Side-chain edits in a minibinder directed at a Deinococcus YbjN domain-containing protein

The target is a YbjN domain-containing protein from Deinococcus, modelled with this sequence: MNKTLWPALTLLTLSPALAATGEVLDATPATLVQVLRSAGYQPTLKPGDAKTSPSIQVGSGEDTVWLYFSGCKAGVCTRVTASNGFEVGQDSAELGPMLAKWNADWYTQAYLDKDGAYLDGTYLLQGGYTRANFVAWFKTYLNELAEFENTLP

The starting design is a 66-residue minibinder: MLTKEELEARMDEMDARKARDLQGAFAEFEATGDADAYDRRVRRIRGEYYEEQVRYLKLWRQNFLN

Predicted starting complex, target first:
């Protein structure tokens, strides 16, 4: 019965007053790297440039999880998206119904692009964020990423 | 041809709309204590947005992430 208790969207529905009970951090790649490091992850910041937004590689090798910033102005960003994929067969037409079911049932968004099935989770940074709220969201993303991999053929 | 800034602004606007709808669902829950109604409303909101979310995420990956 644990799986049916309260949706993971609880993190997205926290009122502003509840989110403000913790220290509010600046919405920057630097603070997110520190939050991830303090939570026991191994983040590597990939600074952006004029053409590319900053990103964070979490972990290494086959266990790497990527986070991509967007809406960045003067180092302050509006969102970060975890976006990670799994190689699937060249003809994956039967995956469409499975991905539609995923998108109806889970917090993350799943889609096909080229030879990959991708799972994306978006975290809103605008106005700042708390350490605890982000870490809870990231753990939820990692749990869904593992479940998504198990769902793929 | 949609620029990176234009796409990201549309994604921001969509995310803000979804967040407002979810905040409304949570406010109703705070007022009623009805967890089942809250869960149903959240699932409905999710269902209303996911096609738009996926459309923008695919465009973003295809054009600006690689």
């Amino acid at each position: 019965m644990n799986k049916t208790l309260w949706p993971a969207l609880t993190l997205l529905t926290l009122s502003p007053a509840l989110a403000a009970t913790g220290e509010v951090l600046d919405a920057t790649p630097a603070t997110l790297v520190q939050v991830l490091r303090s939570a026991g992850y191994q983040p590597t910041l990939k600074p952006g440039d004029a053409k590319t937004s900053p990103s964070i590689q979490v972990g290494s090798g086959e266990d790497t999880v990527w986070l991509y910033f967007s809406g960045c102005k003067a180092g302050v960003c509006t969102r970060v998206t975890a976006s990670n994929g799994f190689e699937v067969g060249q003809d994956s037409a039967e995956l469409g119904p499975m991905l539609a079911k995923w998108n109806a049932d889970w917090y993350t968004q799943a889609y096909l692009d080229k030879d990959g099935a991708y799972l994306d989770g978006t975290y809103l940074l605008q106005g700042g964020y708390t350490r605890a709220n982000f870490v809870a969201w990231f753990k939820t993303y990692l749990n869904e990423l593992a479940e998504f991999e198990n769902t793929l053929p | 041809m949609l620029t990176k800034e234009e796409l990201e602004a549309r994604m921001d606007e969509m995310d803000a709309r979804k967040a407002r709808d979810l905040q409304g669902a949570f406010a109703e829950f705070e007022a009623t204590g009805d967890a089942d109604a809250y869960d149903r409303r959240v699932r409905r909101i999710r269902g209303e947005y996911y096609e738009e979310q996926v459309r923008y995420l695919k465009l973003w990956r295809q054009n600006f992430l690689n």

All structures and effects on binding described here are computed, not measured.

1. The first mutant takes the starting design as its parent and changes M to Q at position 11, D to N at position 12 and Q to R at position 62. The combination is a predicted loss for binding. In helix 1, binder D12 has a salt bridge to target R79 and a hydrogen bond to target T78, whereas neutral N12 only hydrogen-bonds to the arginine. Binder Q11 still lies against that arginine but lacks the backbone hydrogen bond to it. In helix 2, binder R62 gains a salt bridge to target D113, and the pose shifts. The new ion pair may not repay the lost one, although no edit is tested alone.

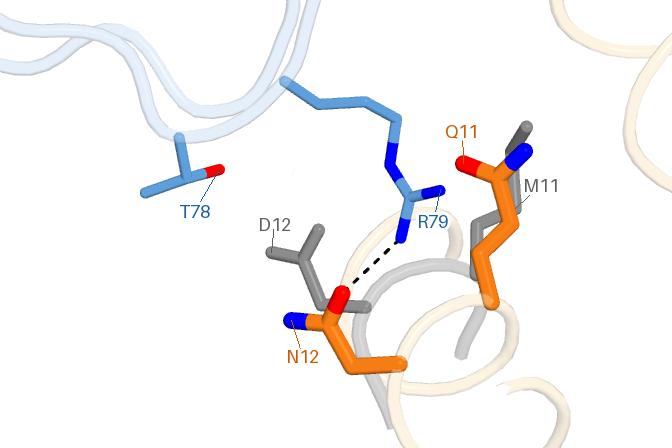
D to N at position 12 and M to Q at position 11 beside target T78 and R79, with old side chains gray, new ones orange and target residues blue. Dashes in these pictures mark polar contacts in a single prediction; a bond that most other predictions lack is treated as absent in the text.

2. According to the prediction, the mutant with D to G at position 39 and R to L at position 46 binds the target far worse than the parent. It cannot be placed reliably on the target. In the parent, binder D39 has no stable contact, and binder R46 only grazes target A104 through Y107, so the contacts do little to explain so large a loss. Glycine may destabilize helix 2, or leucine may suit this patch poorly.

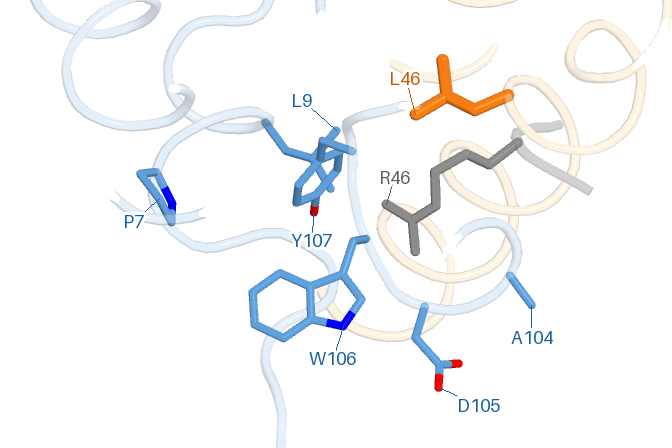
R to L at position 46, with target A104, D105, W106 and Y107.

3. Were the binder to take on K to H at position 4, D to S at position 15 and F to L at position 26, the expected result would be a large loss of binding. No dependable complex emerges with these helix 1 edits. In the parent, binder K4 hydrogen-bonds to target S53, binder D15 pairs with target R79 and touches target L124, and binder F26 makes no lasting contact. Serine cannot supply the ion pair, but either of the other edits could also contribute.

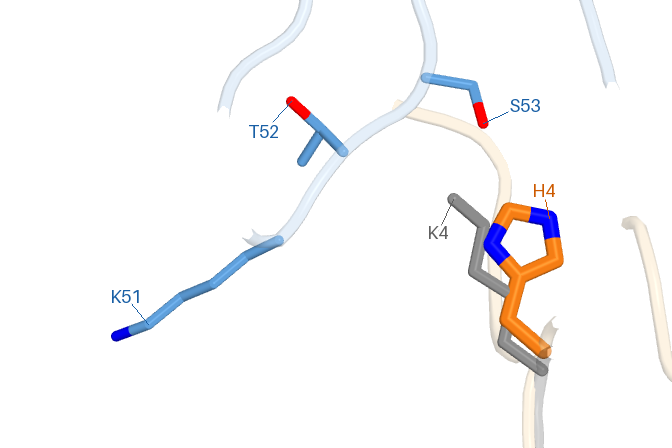
K to H at position 4, with target K51, T52 and S53.

4. The mutant with R to N at position 61 and N to D at position 66 is predicted to lose much of its affinity. Its position on the target is uncertain. In the parent, binder R61 reaches from helix 2 to the target's strands, hydrogen-bonding to S83 and Y111 and lying against Y111 and Y118. Asparagine is probably too short to do the same. This seems the likelier cause, since binder N66, at the chain's end, has no steady partner.

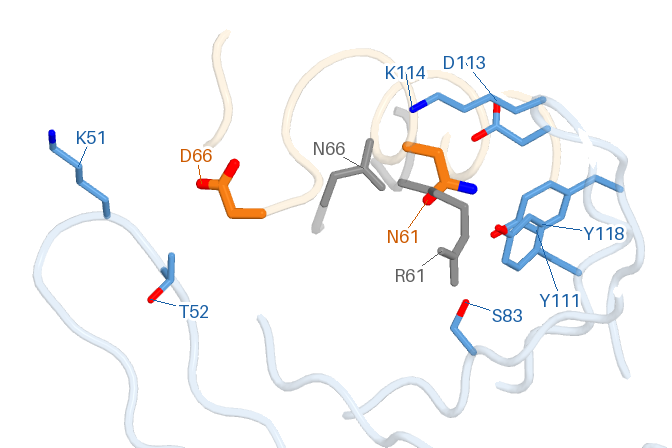
R to N at position 61 and N to D at position 66, laid onto the parent's pose, with target T52, S83, Y111 and Y118.

5. Changing L to F at position 22 and R to K at position 61 is a large loss for computed binding. Binder position 22 stays out of regular contact. Binder K61 keeps the positive charge and the hydrogen bonds to target S83 and Y111, but rests on the serine instead of the tyrosines. The pose shifts, and binder L57 leaves target Q109 and Y111. Arginine's flat guanidinium group may fit these aromatic rings in a way lysine cannot, though the other edit could act through the fold.

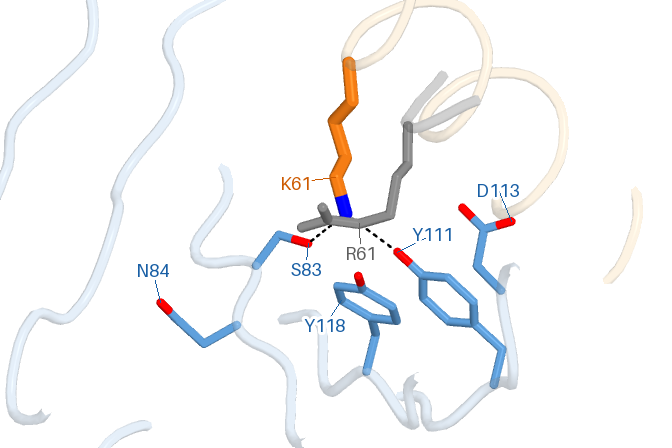
R to K at position 61, with target S83, Y111, D113 and Y118.

6. With F to T at position 26 and V to Y at position 54, the prediction has the mutant binding far worse than the parent. No trustworthy pose is found. Binder V54, in helix 2, sits against target Y111, where a much larger ring may not fit. Binder F26 has no persistent target contact, but removing its ring could loosen the binder's own core.

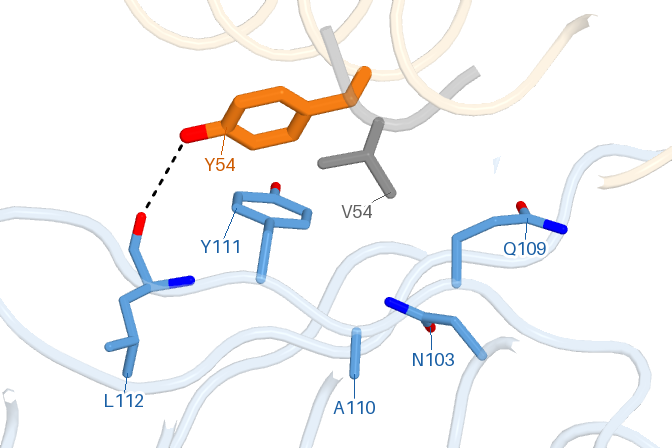
V to Y at position 54, with target N103, Q109 and Y111.

7. Were K changed to L at position 4 and K to V at position 58, modelled binding would fall sharply. Binder L4 cannot make lysine's hydrogen bond to target S53 and merely brushes that loop. Binder V58 still meets target Y111, while binder D15 loses touch with target L124. The small contact changes explain the size of the drop poorly, and the removal of positive charge may also matter.

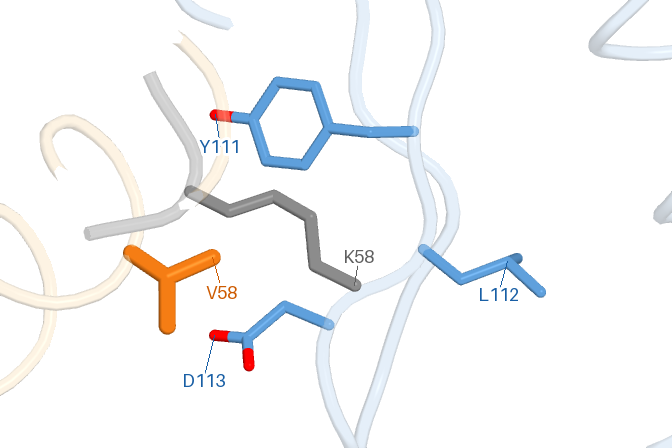
K to V at position 58, with target Y111, L112 and D113.

8. The mutant with D to E at position 15 and L to V at position 65 is expected to gain affinity, and it becomes the parent. Binder E15 stays against target L124 but gives up the salt bridge to target R79. In the terminal loop, binder V65 touches target Y68 as leucine does. The new contacts arise elsewhere: binder E8 meets target G71, binder R43 meets target D105, and binder R46 hydrogen-bonds to the backbone of target A104. Other contacts lapse, so the gain may reflect a general resettling of the interface.

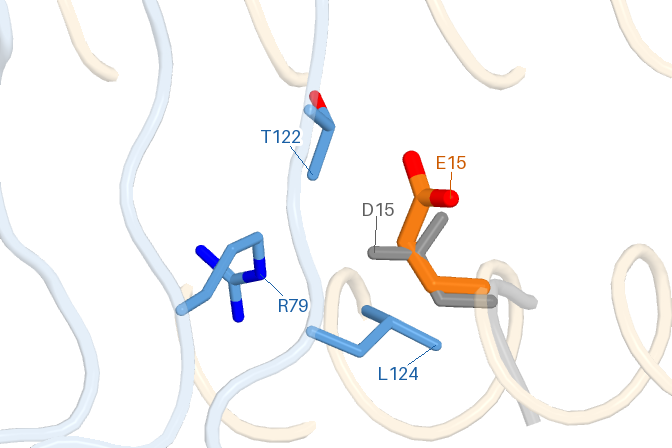
D to E at position 15, with target R79, T122 and L124.

9. Together, E to L at position 8, Q to R at position 53 and V to D at position 54 are a heavy predicted loss for binding. The mutant has no well-defined placement. Leucine cannot reproduce the hydrogen bond from the side chain of binder E8 to the backbone of target G71. Arginine replaces binder Q53, a hydrogen-bonding partner of target Q109, and aspartate puts a charge where binder V54 covers target Y111. Any of these could be costly.

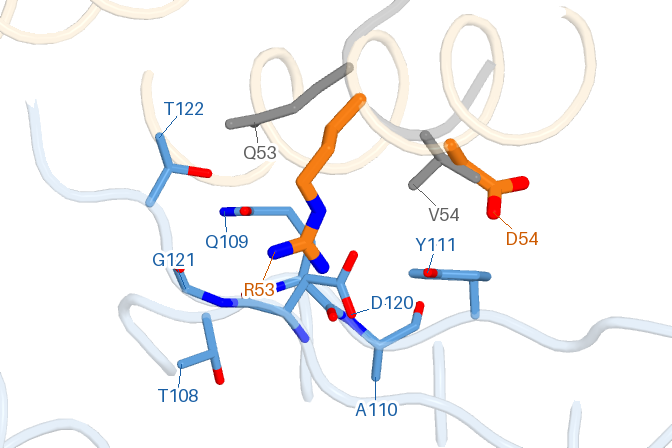
V to D at position 54 and Q to R at position 53, laid onto the parent's pose, with target Q109, Y111 and D120.

10. According to the prediction, the mutant with E to H at position 15 and Y to R at position 50 binds much more weakly than the parent. Binder H15 touches target R79 and T122 as well as L124. Binder R50 stays on target N103 and bonds to its backbone, but lacks tyrosine's hydrogen bond to the backbone of target A110. Binder R43 and R46 also lose their links to target D105 and A104, respectively. This release of the target's helix may outweigh the broader contact made by histidine.

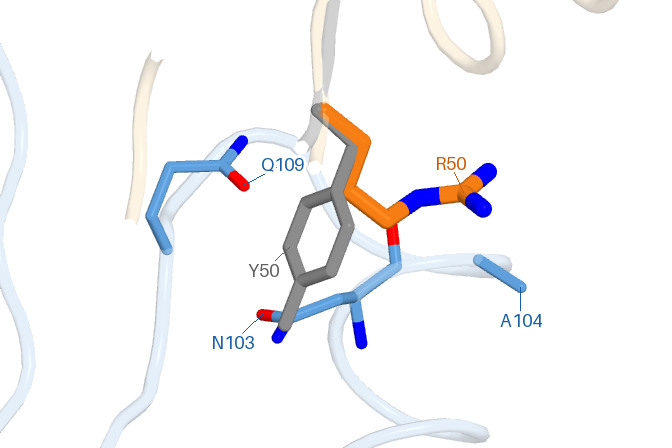
Y to R at position 50, with the parent laid onto the new pose beside target N103, A104 and Q109.

11. Were the binder to take on E to D at position 15 and V to I at position 54, the computed result would be a loss of binding. Binder D15 recovers its salt bridge to target R79, and binder I54 lies on target Y111 as valine does. These contacts do not explain the decline, but they show that an added ion pair need not mean a better design.

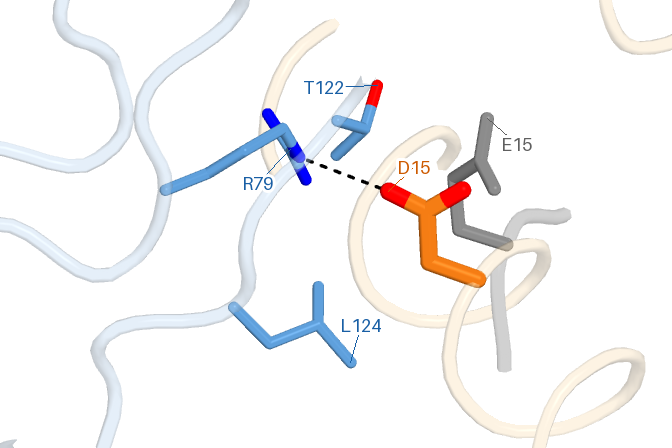
E to D at position 15, with target R79, T122 and L124.

12. The mutant with R to M at position 43 and W to Y at position 60 is predicted to gain affinity, and both edits pass into the new parent. Binder W60 rests against target S53 and S70. Tyrosine keeps those contacts, reaches target Y68 and adds a hydrogen bond to target S53, so a ring bearing a hydroxyl seems suited to this partly polar surface. Binder M43 forfeits the salt bridge to target D105 and only skims target A104, while binder K4 loses its bond to target S53. The tyrosine is the more plausible source of the gain, though it is not isolated.

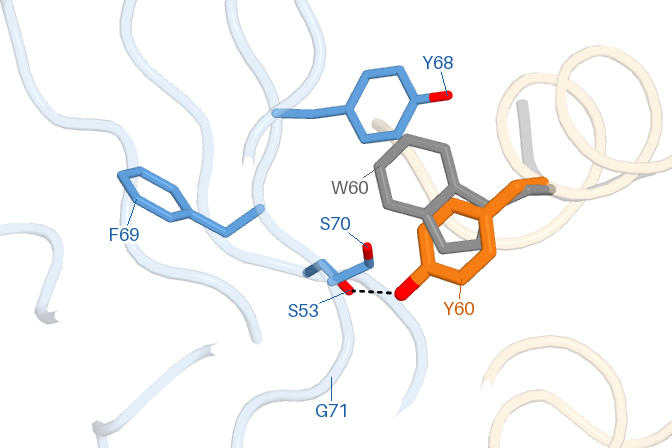
W to Y at position 60, with target S53, Y68 and S70.

13. Changing K to E at position 4 and E to S at position 8 is a large loss for modelled binding. Binder K4 is by now only loosely engaged, whereas E4 hydrogen-bonds to the backbone of target K51, G71 and C72. Binder S8 keeps the bond to target G71 but loses glutamate's close fit against target S70 and G71. In helix 2, binder R46, Q53 and L57 lose contacts with target W106, Q109 and D120, respectively. The new attachments at the start of helix 1 may come at the expense of helix 2.

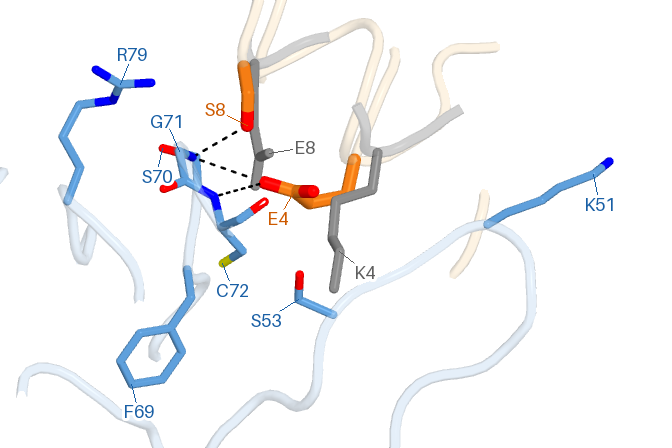
K to E at position 4 and E to S at position 8, with the parent laid onto the new pose beside target K51, S70, G71 and C72.

14. With M to R at position 43, Y to A at position 50 and V to I at position 54, the prediction has the mutant binding better than the parent, which it replaces. Binder R43 restores the salt bridge to target D105, despite the like charge of target K101 nearby. Binder A50 sheds tyrosine's hydrogen bonds yet still touches target N103. Binder I54 spans target Q109 and Y111, and binder R46 settles against target A104 and W106 while bonding to the backbone of target D105. Since isoleucine also appears in mutant 11, any benefit from it may depend on its surroundings, perhaps on the room alanine leaves one helical turn away.

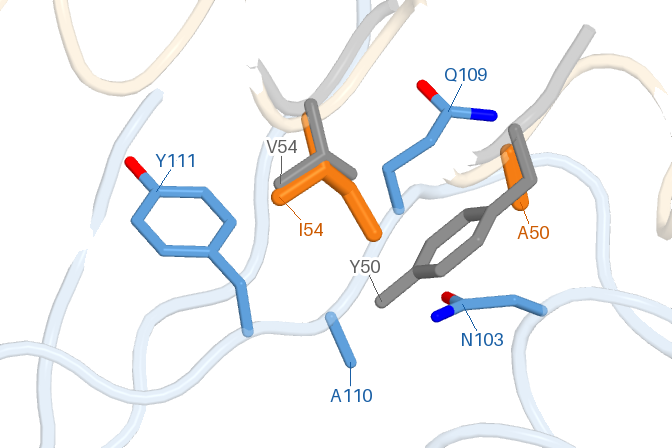
Y to A at position 50 and V to I at position 54, with target N103, Q109, A110 and Y111.

15. Were the binder to adopt K to L at position 18, R to P at position 61 and Q to M at position 62, predicted binding would drop steeply. No reliable pose results. In the parent, binder R61 hydrogen-bonds to target Y111, lies against target Y118 and forms a salt bridge with target D113, to which binder Q62 also bonds. The new side chains cannot make these polar links, and proline probably distorts the end of helix 2. Binder K18 has only a glancing contact with target Q109 to lose.

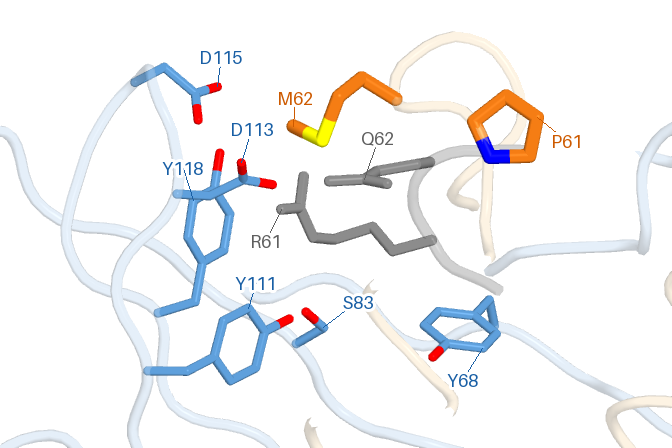
R to P at position 61 and Q to M at position 62, laid onto the parent's pose, with target Y111, D113 and Y118.

16. The mutant with M to Y at position 11 and R to E at position 46 is expected to lose affinity. Binder Y11 leans on target R79 as methionine does, but binder E46 keeps none of arginine's hold on target A104, D105 and W106. A shorter, negative side chain is plausibly repelled near that aspartate. Binder E15 also parts from target L124, and binder L57 from target Q109, so the effect may not be purely local.

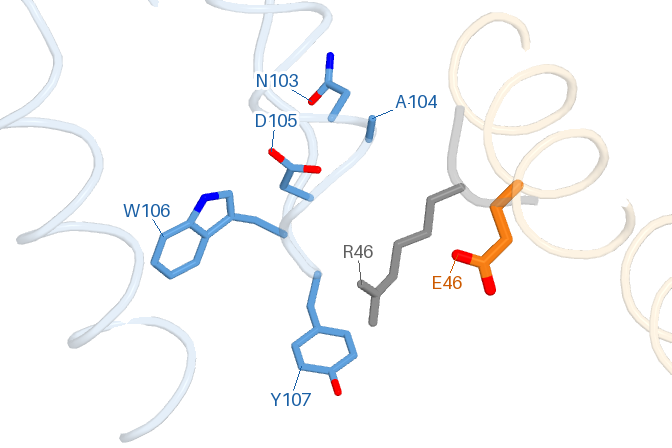
R to E at position 46, with target A104, D105 and W106.

17. The pairing of R to F at position 61 with F to S at position 64 is a severe predicted loss for binding. The mutant's placement is unresolved. Phenylalanine offers a flat surface, but neither the hydrogen bond of binder R61 to target Y111 nor its salt bridge to target D113. Binder F64 bonds to target S53 backbone to backbone, which serine could in principle preserve, so losing the arginine is the likelier cause.

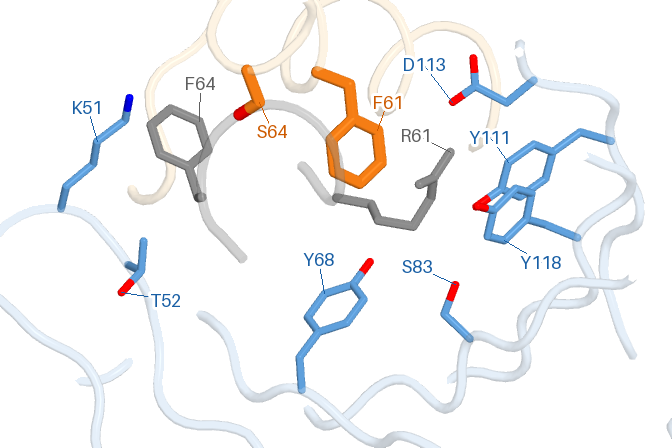
R to F at position 61 and F to S at position 64, laid onto the parent's pose, with target T52, Y68, Y111, D113 and Y118.

18. According to the prediction, the mutant with K to F at position 18, Y to F at position 38 and R to V at position 46 binds far worse than the parent. None of the new side chains stays in contact with the target. Valine is probably too short to reach target A104 through W106 as binder R46 does. Binder R43 also loses its salt bridge to target D105, and binder Q53 its hydrogen bond to target Q109, suggesting a loosening along helix 2.

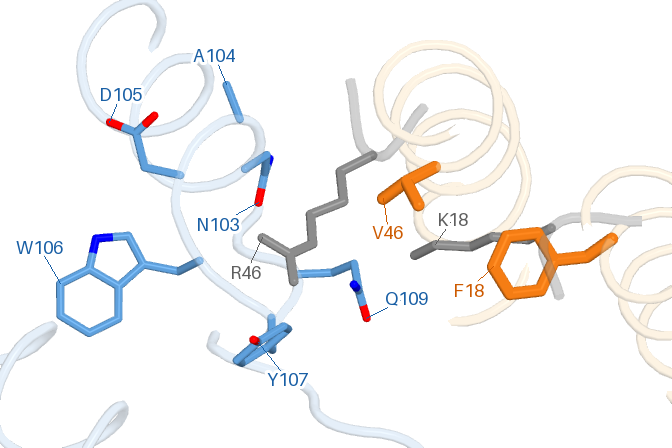
R to V at position 46 and K to F at position 18, with target A104, D105, W106 and Q109.

The best design overall is mutant 14: MLTKEELEARMDEMEARKARDLQGAFAEFEATGDADAYDRRVRRIRGEYAEEQIRYLKLYRQNFVN

It differs from the start by D to E at position 15, Y to A at position 50, V to I at position 54, W to Y at position 60 and L to V at position 65. Its interface is modelled with confidence, and its predicted binding is far better than that of the starting design.

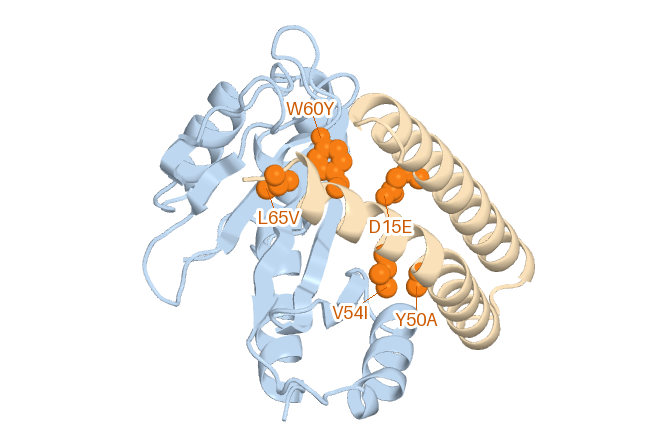
The final complex, with the target pale blue, the binder pale orange and side chains that differ from the start as orange spheres.

The predictions favor a binder that lays helix 2 across the target's strands and adjoining helix, with arginines at positions 46 and 61. Binder R61 brings reach, a flat face and positive charge to target Y111, Y118 and D113, while binder R46 engages target A104 through W106. Every mutant replacing either fares worse, although each also carries other edits. Between them, the favored design has a small residue at position 50, glutamine at 53 for target Q109, and aliphatic side chains at 54 and 57 against target Q109, Y111 and D120. Binder Y60 and V65 cover target Y68, with the tyrosine also bonding to target S53. Position 43 appears more tolerant, since improvements accompany both the removal and the return of its arginine.

On helix 1, the predictions favor glutamate at position 8 for target S70 and G71, methionine at 11 and aspartate at 12 for target R79, and glutamate at 15 beside target L124. With the caution that edits come in groups, they disfavor tyrosine or aspartate at 54, glycine or proline within helix 2, replacement of binder K4, and new contacts at the edge of the interface that cost helix 2 its own.